# Reading a nanobody interface on a TipAS domain

A tryptophan projects from a helix of the target, a TipAS antibiotic-recognition domain-containing protein from Bacillota, and the starting nanobody gathers both loop and framework side chains around it.

Target sequence: MSKKEMFEPFDTEEIEKHQKKYADETKAKYGHTDAYKESMKKTASYNKEDWAQIQAEWNELYKKLASHMGKGPEDQEVQKLIGEYHQLINNHFYTCPTEMFRGLGEMYVSDERFTKNIDKHGDGLAAFLKDAMGIYCDHLEGK

Starting nanobody: EVQLVESGGGLVQAGGSLRLSCVASGITLSFSVIAWYRQPPGNERDWVATIFDEAASYADSVKGRFTVSRDNAKNTLYLQMNSLEPEDTATYYCWDLMLEIWGQGTLVTVSS

Predicted starting complex, target first:
């Protein structure tokens, strides 16, 4: 891939279209399952304290990952923390397929506004997460 | 280019209704976890409601009066606010949990 391709402007229209298609496919595949219906019921029951706890868990994971950036994205402890991140989504919302989780990491670096928000937890965290999440997903796919 | 834009705020008398909109661009709301927060004048932001797909949860102070809904074709989230009280006066924001992005906010003023 050329350096020019790496520096081309972010095409948010294509990303939005791709996300919508993926979301529709996921709903069609999983939306009828008992697990999906239970997740909807669980989420609808969350109160203020539940959402505050979820936000706190997200922030704590970001803090831990930021403090581990020096070890590299392939580090065994980093990968364990990425697994905890994947499970946070799975436990509170829905089974997050490997492709969707990888796509989330790619979004962190796709737009400066996402990058800035994530990097509030530590300079370079967005790029680090993208790399670490990619490695995690590769391992799940047997790559 | 990626943003959440709130609108629909204004001045309303107690007991009245308003519908707020949050229009997303550059992302899709279909599987996003989006929340409405509000910040009363001189106070901290406070959670109002969260929507995930078809499931919604609400703060006790608004339950039964506020309803969130989503129009995926317009990539828009709505907050229908009924039976408004002066305590509902605030700037209302939408926020994406996973991307940690905020909208610019829309002011709702409820007069007695």
């Amino acid at each position: 891939m050329s350096k020019k391709e790496m520096f081309e402007p972010f095409d948010t229209e294509e990303i939005e279209k791709h996300q919508k298609k993926y979301a529709d496919e996921t709903k069609a595949k999983y939306g009828h399952t008992d697990a999906y219906k239970e997740s909807m019921k669980k989420t609808a029951s969350y109160n203020k304290e539940d959402w505050a706890q979820i936000q706190a868990e997200w922030n704590e994971l970001y803090k831990k990952l930021a403090s581990h950036m020096g070890k590299g994205p392939e580090d065994q402890e980093v990968q364990k923390l990425i697994g905890e991140y994947h499970q946070l989504i799975n436990n509170h919302f829905y089974t997050c397929p490997t492709e969707m989780f990888r796509g989330l990491g790619e979004m962190y670096v796709s737009d400066e506004r996402f990058t800035k928000n994530i990097d509030k937890h530590g300079d370079g965290l967005a790029a680090f997460l993208k790399d670490a999440m990619g490695i995690y997903c590769d391992h799940l796919e047997g790559k | 280019e990626v943003q959440l834009v709130e609108s629909g705020g204004g001045l309303v008398q107690a007991g009245g209704s308003l519908r707020l909109s949050c229009v997303a661009s550059g992302i899709t709301l279909s599987f996003s976890v989006i929340a409405w927060y509000r910040q009363p004048p001189g106070n901290e932001r406070d959670w109002v409601a969260t929507i995930f797909d078809e499931a919604a949860s609400y703060a006790d102070s608004v339950k039964g009066r506020f309803t969130v809904s989503r129009d995926n074709a317009k990539n828009t989230l709505y907050l229908q606010m009924n039976s408004l009280e002066p305590e509902d006066t605030a700037t209302y924001y939408c926020w994406d949990l996973m991307l940690e992005i905020w909208g610019q906010g829309t002011l709702v003023t409820v007069s007695s």

That tryptophan is target W51. Numbering is sequential along each chain, and residues belong to the binder unless marked as the target's. Nothing here is measured in a laboratory: every structure and outcome is a computed prediction.

## Around target W51 and the neighboring helices

Problem: True or false: V33Y with S57L strengthens predicted binding.

Solution: False; predicted binding gets far weaker. In CDR1, V33 rests against target W51 and F93, while S57 in CDR2 touches target A44 and hydrogen-bonds to the same tryptophan. The mutant cannot be placed reliably. Larger side chains may crowd this patch, but either substitution could be responsible.

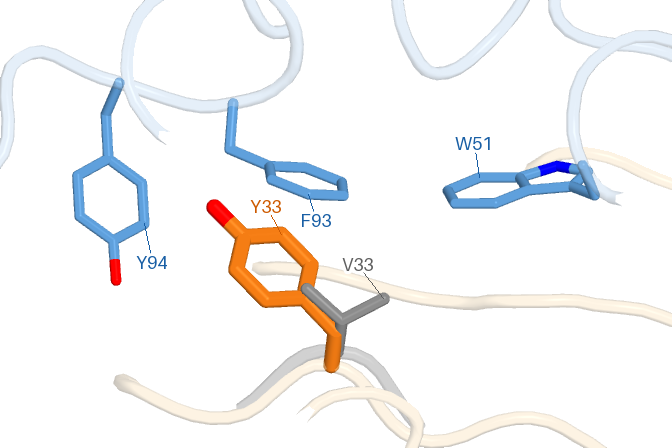
V33Y overlaid on the earlier pose near target W51, F93 and Y94, with the old side chain gray, the new orange and target residues blue. The close-ups each come from a single predicted structure, whose polar contacts are dashed; the text follows the consensus of the predictions, so the two can differ.

Problem: Does the S30D, E100Q mutant outperform the working design?

Solution: Yes, by a large predicted margin, and both substitutions are kept. In CDR1, S30 only grazes target A23, whereas D30 forms a salt bridge with target K20, despite nearby target D24. In CDR3, Q100 stays against target Y62, adds target W58, and trades hydrogen bonds with target N117 and H121 for one with target Q55. The new charge pair, a neutral amide beside aromatic rings, or both may help.

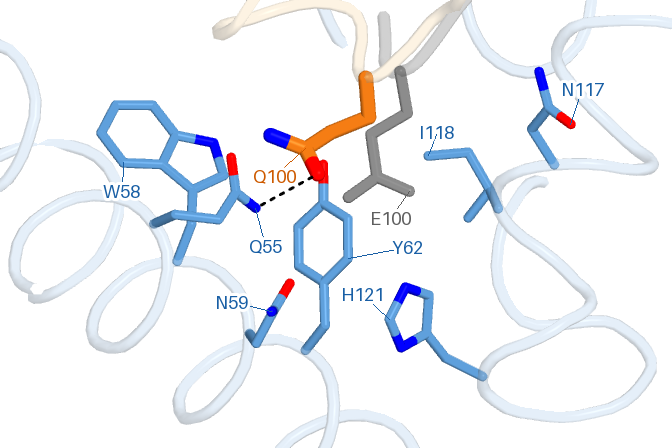
E100Q among target Q55, W58, Y62, N117 and H121.

Problem: Does A56P compromise recognition of the target?

Solution: No, predicted recognition is essentially unaffected. Alanine and proline alike merely brush target A44 from CDR2, so little seems at stake. The working design keeps A56.

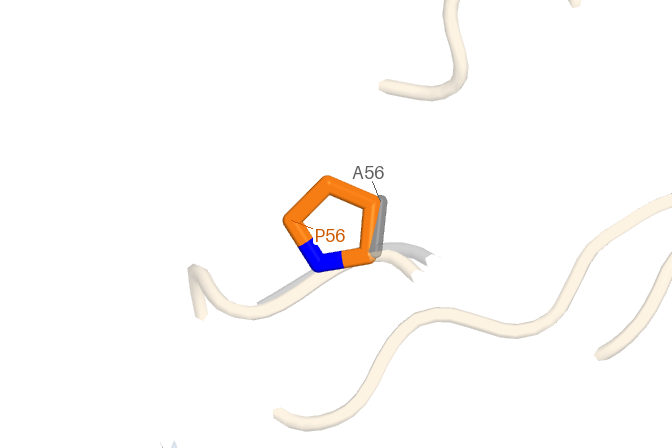
A56P, with no target residue close enough to draw.

Problem: Give a verdict on F31L: tighter, looser or the same?

Solution: Tighter, as modelled, and L31 is carried forward. This CDR1 side chain still meets target A23, T26, Y36 and Y94, but leaves target K27 and M100. Leucine may fit more comfortably than a rigid ring, though the contacts alone do not explain the gain.

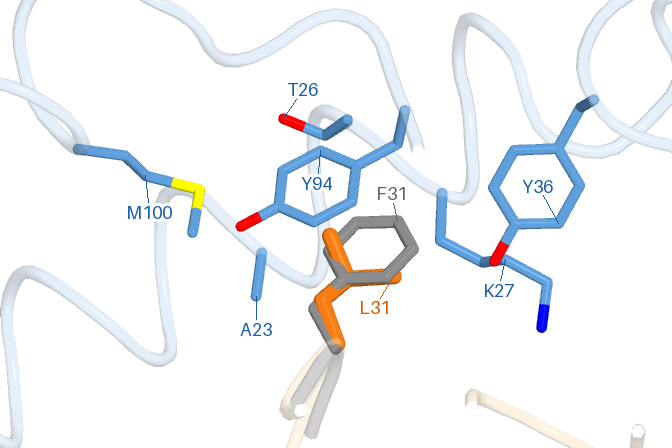
F31L beside target A23, T26, K27, Y36, Y94 and M100.

Problem: Is the S57I, I101V mutant predicted to be the better binder?

Solution: No, it is predicted far worse, with no dependable pose. S57 hydrogen-bonds to target W51 and the backbone of target T43 and Y46, which isoleucine's side chain cannot do. Shortening I101 in CDR3 might also loosen its contact with target F114.

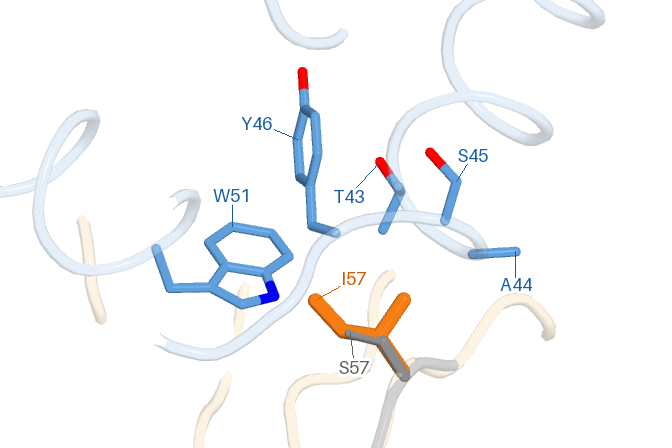
S57I overlaid on the earlier pose near target T43, A44, Y46 and W51.

Problem: True or false: S57Y with L97Y strengthens predicted binding.

Solution: False; predicted binding is much weaker and the placement uncertain. L97 in CDR3 ordinarily lies against target W58 and F93. Neither substitution is isolated, but another setback involving a bulkier residue 57 suggests that serine's small size and hydroxyl matter.

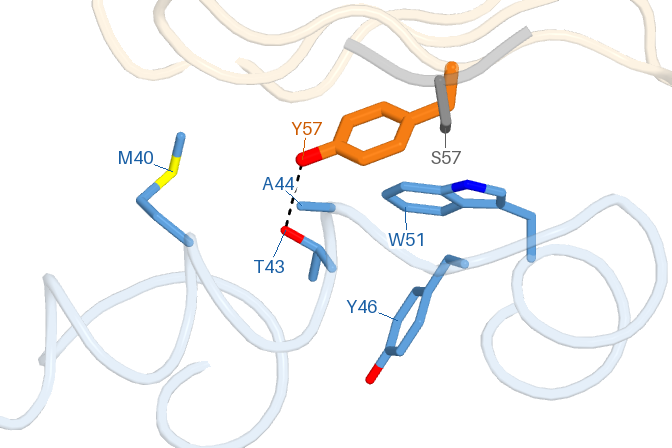
S57Y near target M40, T43, A44, Y46 and W51.

## Target K27 and the aromatic patch

Problem: Does the D53L, L99V mutant outperform the working design?

Solution: No, it is predicted to underperform badly. In CDR2, L53 still touches target Y36 and M40 but loses aspartate's salt bridge to target K27 and hydrogen bond to target Y36. In CDR3, V99 retains target M107 and F114 but falls short of target L104. Either loss could contribute.

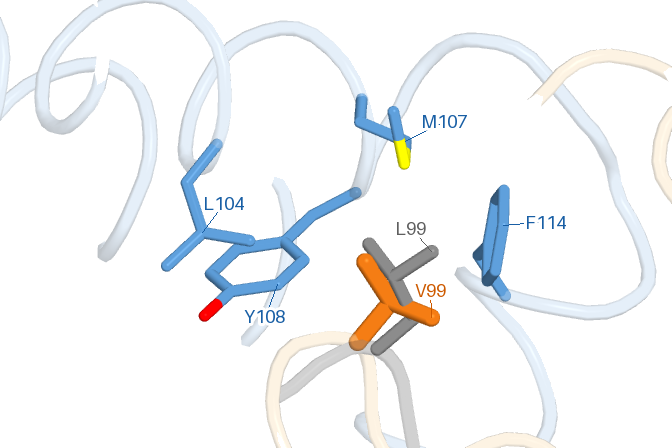
L99V beside target L104, M107, Y108 and F114.

Problem: Does F52H compromise recognition?

Solution: Yes, predicted recognition suffers. F52 in CDR2 nestles among target Y36, M40, T43, F93 and Y94. Histidine gains hydrogen bonds to target T43 and the target F93 backbone but loses packing against both tyrosines. Polar bonds seem a poor exchange for hydrophobic contact here.

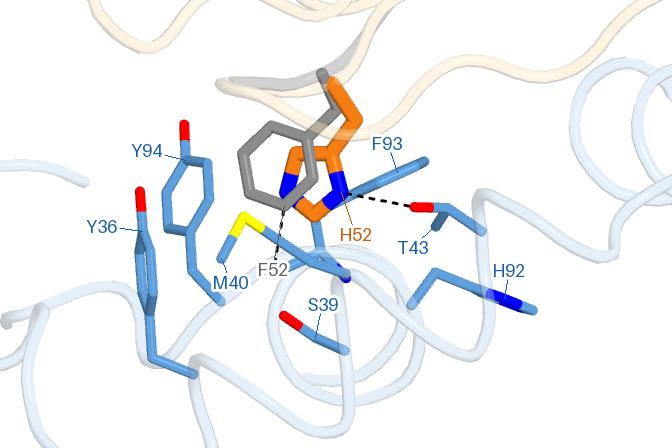
F52H among target Y36, M40, T43, F93 and Y94.

Problem: Is binding tighter, looser or the same with D30E and T50P?

Solution: Far looser, by prediction. E30 preserves the salt bridge to target K20, and P50 in CDR2 touches target W51 as threonine does. These contacts explain little; proline may strain the backbone, but it is not tested alone.

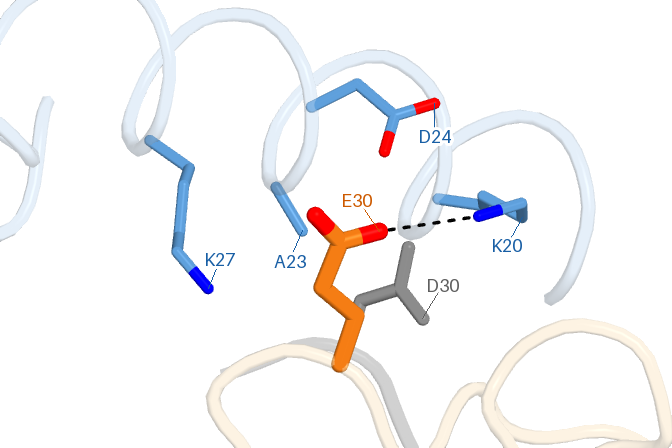
D30E near target K20, A23, D24 and K27.

Problem: Is the D53V mutant predicted to be the better binder?

Solution: No, predicted far worse. Valine keeps only the contact with target M40, giving up the salt bridge to target K27 and the hydrogen bond to target Y36. This lone substitution points to the value of a carboxylate here.

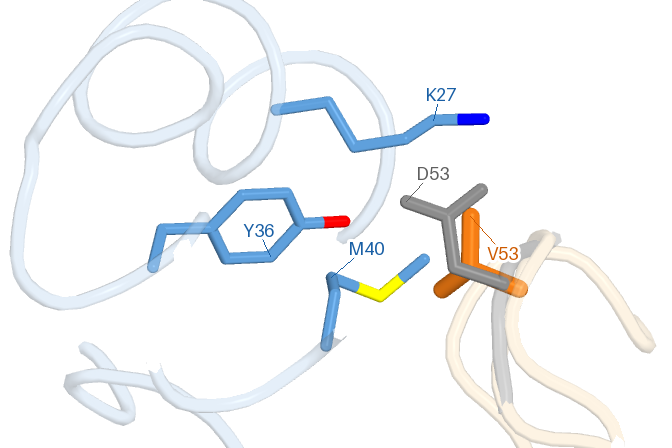
D53V beside target K27, Y36 and M40.

## The surface beneath CDR3

Problem: True or false: T50P with M98A strengthens predicted binding.

Solution: False; it falls sharply in the prediction, and no trustworthy pose emerges. M98 in CDR3 reaches target I89, F93 and Y94, a hydrophobic cluster that alanine probably cannot fill. However, proline again replaces T50 beside target W51, so the cause is unresolved.

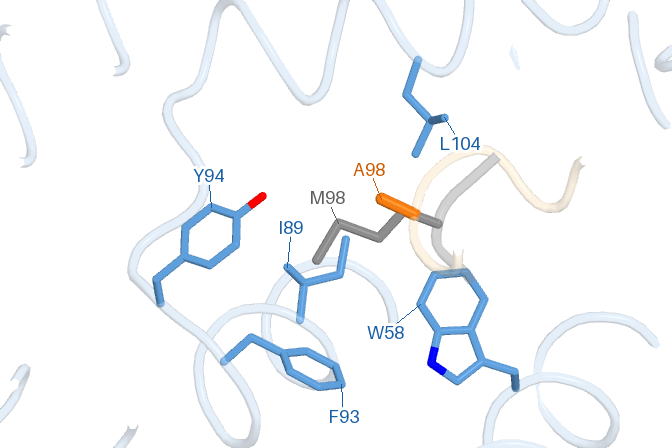
M98A near target W58, I89, F93, Y94 and L104.

Problem: Does the D53V, L97Y mutant outperform the working design?

Solution: No, it is expected to underperform. V53 again lacks the bridge to target K27, and D30 loses its bridge to target K20. Y97 keeps target F93 while shifting from target W58 to target W51. The drop is smaller than with D53V alone, so tyrosine may partly compensate.

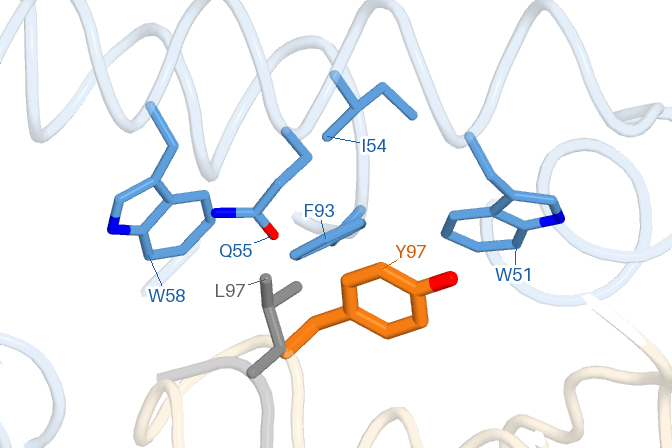
L97Y among target W51, I54, Q55, W58 and F93.

Problem: Does M98L with L99A compromise recognition?

Solution: No, computed recognition is about the same, and the working design stands. L98 exchanges target F93 for target W58 and keeps its backbone hydrogen bond to target Y108. A99 loses target L104 but still meets target M107 and F114. That tolerance suggests D53L is the costlier half of the earlier D53L, L99V pair.

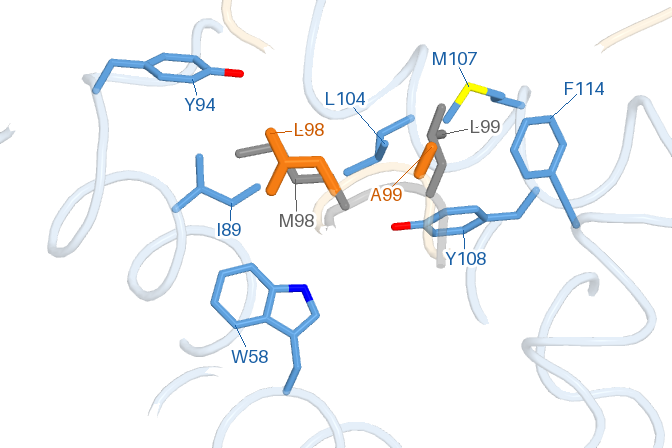
M98L and L99A near target W58, I89, L104, M107, Y108 and F114.

## Where CDR1 and CDR2 meet target Y94

Problem: Give a verdict on T50D with F52I: tighter, looser or the same?

Solution: Much looser, as modelled, with no reliable placement. Aspartate would put a charge against target W51, while isoleucine reshapes the side chain facing target M40, T43 and F93. Either might disturb the fit.

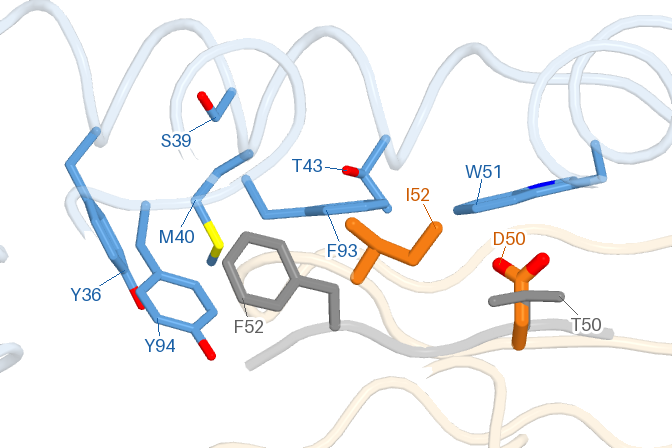
F52I and T50D overlaid on the earlier pose near target M40, T43, W51, F93 and Y94.

Problem: Is the F52L, D53E mutant predicted to be the better binder?

Solution: Yes, predicted better, and it becomes the working design. L52 releases target Y36 but holds target M40, T43, F93 and Y94. E53 leaves target Y36 and M40 to lie along target K27, keeping the salt bridge, and D30 now pairs with that lysine too. Fuller engagement of the lysine may explain the gain, though neither substitution earns sole credit.

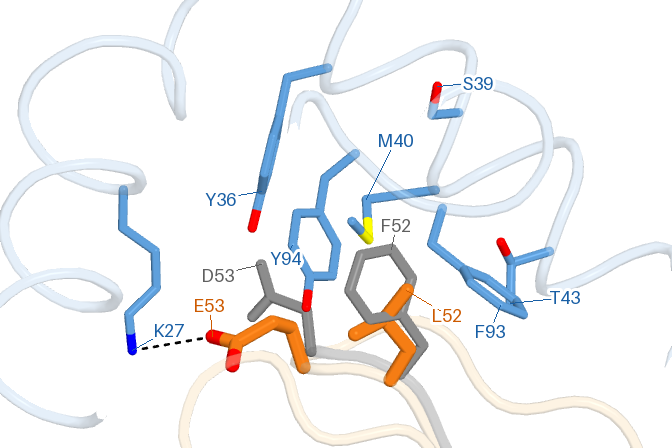
F52L and D53E among target K27, Y36, M40, T43, F93 and Y94.

Problem: True or false: L31Y with A56V strengthens predicted binding.

Solution: False; predicted binding is far weaker. Y31 keeps leucine's contacts and adds target Y36, while V56, like alanine, only skims target A44. Elsewhere, E53 stops packing against target K27, and Q100 leaves target Y62. Tyrosine's bulk may displace its neighbors, but the contacts give no clear explanation.

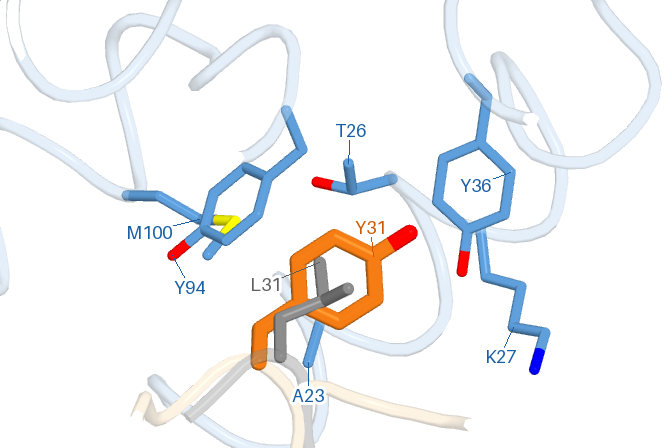
L31Y beside target A23, T26, K27, Y36, Y94 and M100.

Problem: Does the L31R mutant outperform the working design?

Solution: No, it is predicted to fall far behind and has no credible pose. L31 occupies a largely nonpolar niche that now includes target A23, Y94, M100 and the stem of target K27. Arginine would probably force a long, positively charged side chain in beside that lysine.

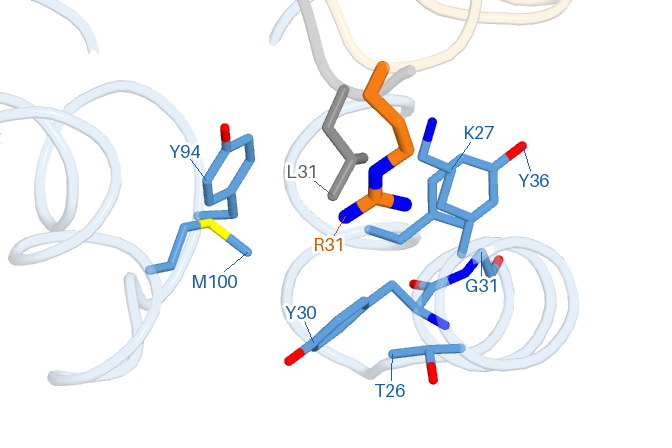
L31R near target T26, K27, Y36, Y94 and M100.

Problem: Does L52I compromise recognition?

Solution: Yes, predicted recognition is severely compromised. Isoleucine retains target M40, F93 and Y94 but misses target T43, and neighboring E53 no longer lies against target K27. Because the two side chains are isomers, branching next to the backbone is the likely difficulty.

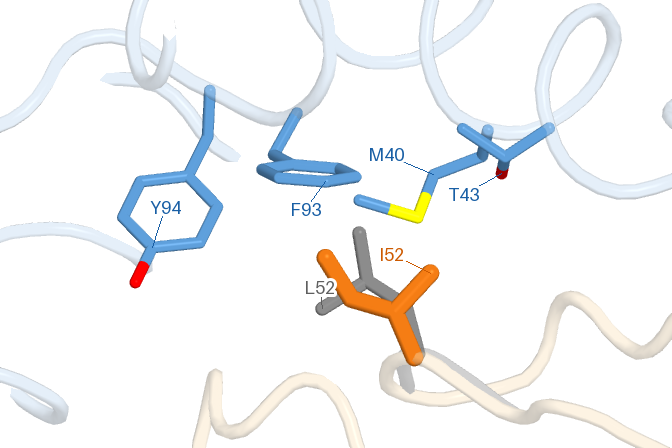
L52I beside target M40, T43, F93 and Y94.

## The whole interface

The best design overall carries S30D, F31L, F52L, D53E and E100Q. Its interface is confidently modelled, and it is predicted to bind far better than the starting nanobody.

Final sequence: EVQLVESGGGLVQAGGSLRLSCVASGITLDLSVIAWYRQPPGNERDWVATILEEAASYADSVKGRFTVSRDNAKNTLYLQMNSLEPEDTATYYCWDLMLQIWGQGTLVTVSS

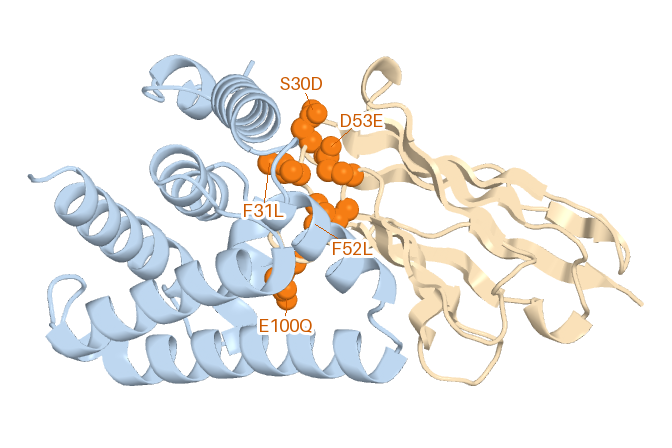
The final complex, with the target pale blue, the binder pale orange and side chains that differ from the start as orange spheres.

The predictions favor acidic side chains at binder positions 30 and 53, facing target K20 and K27, and leucines at 31 and 52, flanking target Y94. Around target W51 they favor keeping compact V33, T50 and hydrogen-bonding S57. In CDR3 they favor hydrophobic residues at 97 to 99, with some latitude in size, and neutral Q100 near target Q55 and Y62. Several of these preferences rest only on paired substitutions.

Single substitutions argue against arginine at 31, histidine or isoleucine at 52, and valine in place of the acid at 53. Paired ones also caution against bulk at 33 or 57, tyrosine at 31, and proline or aspartate at 50.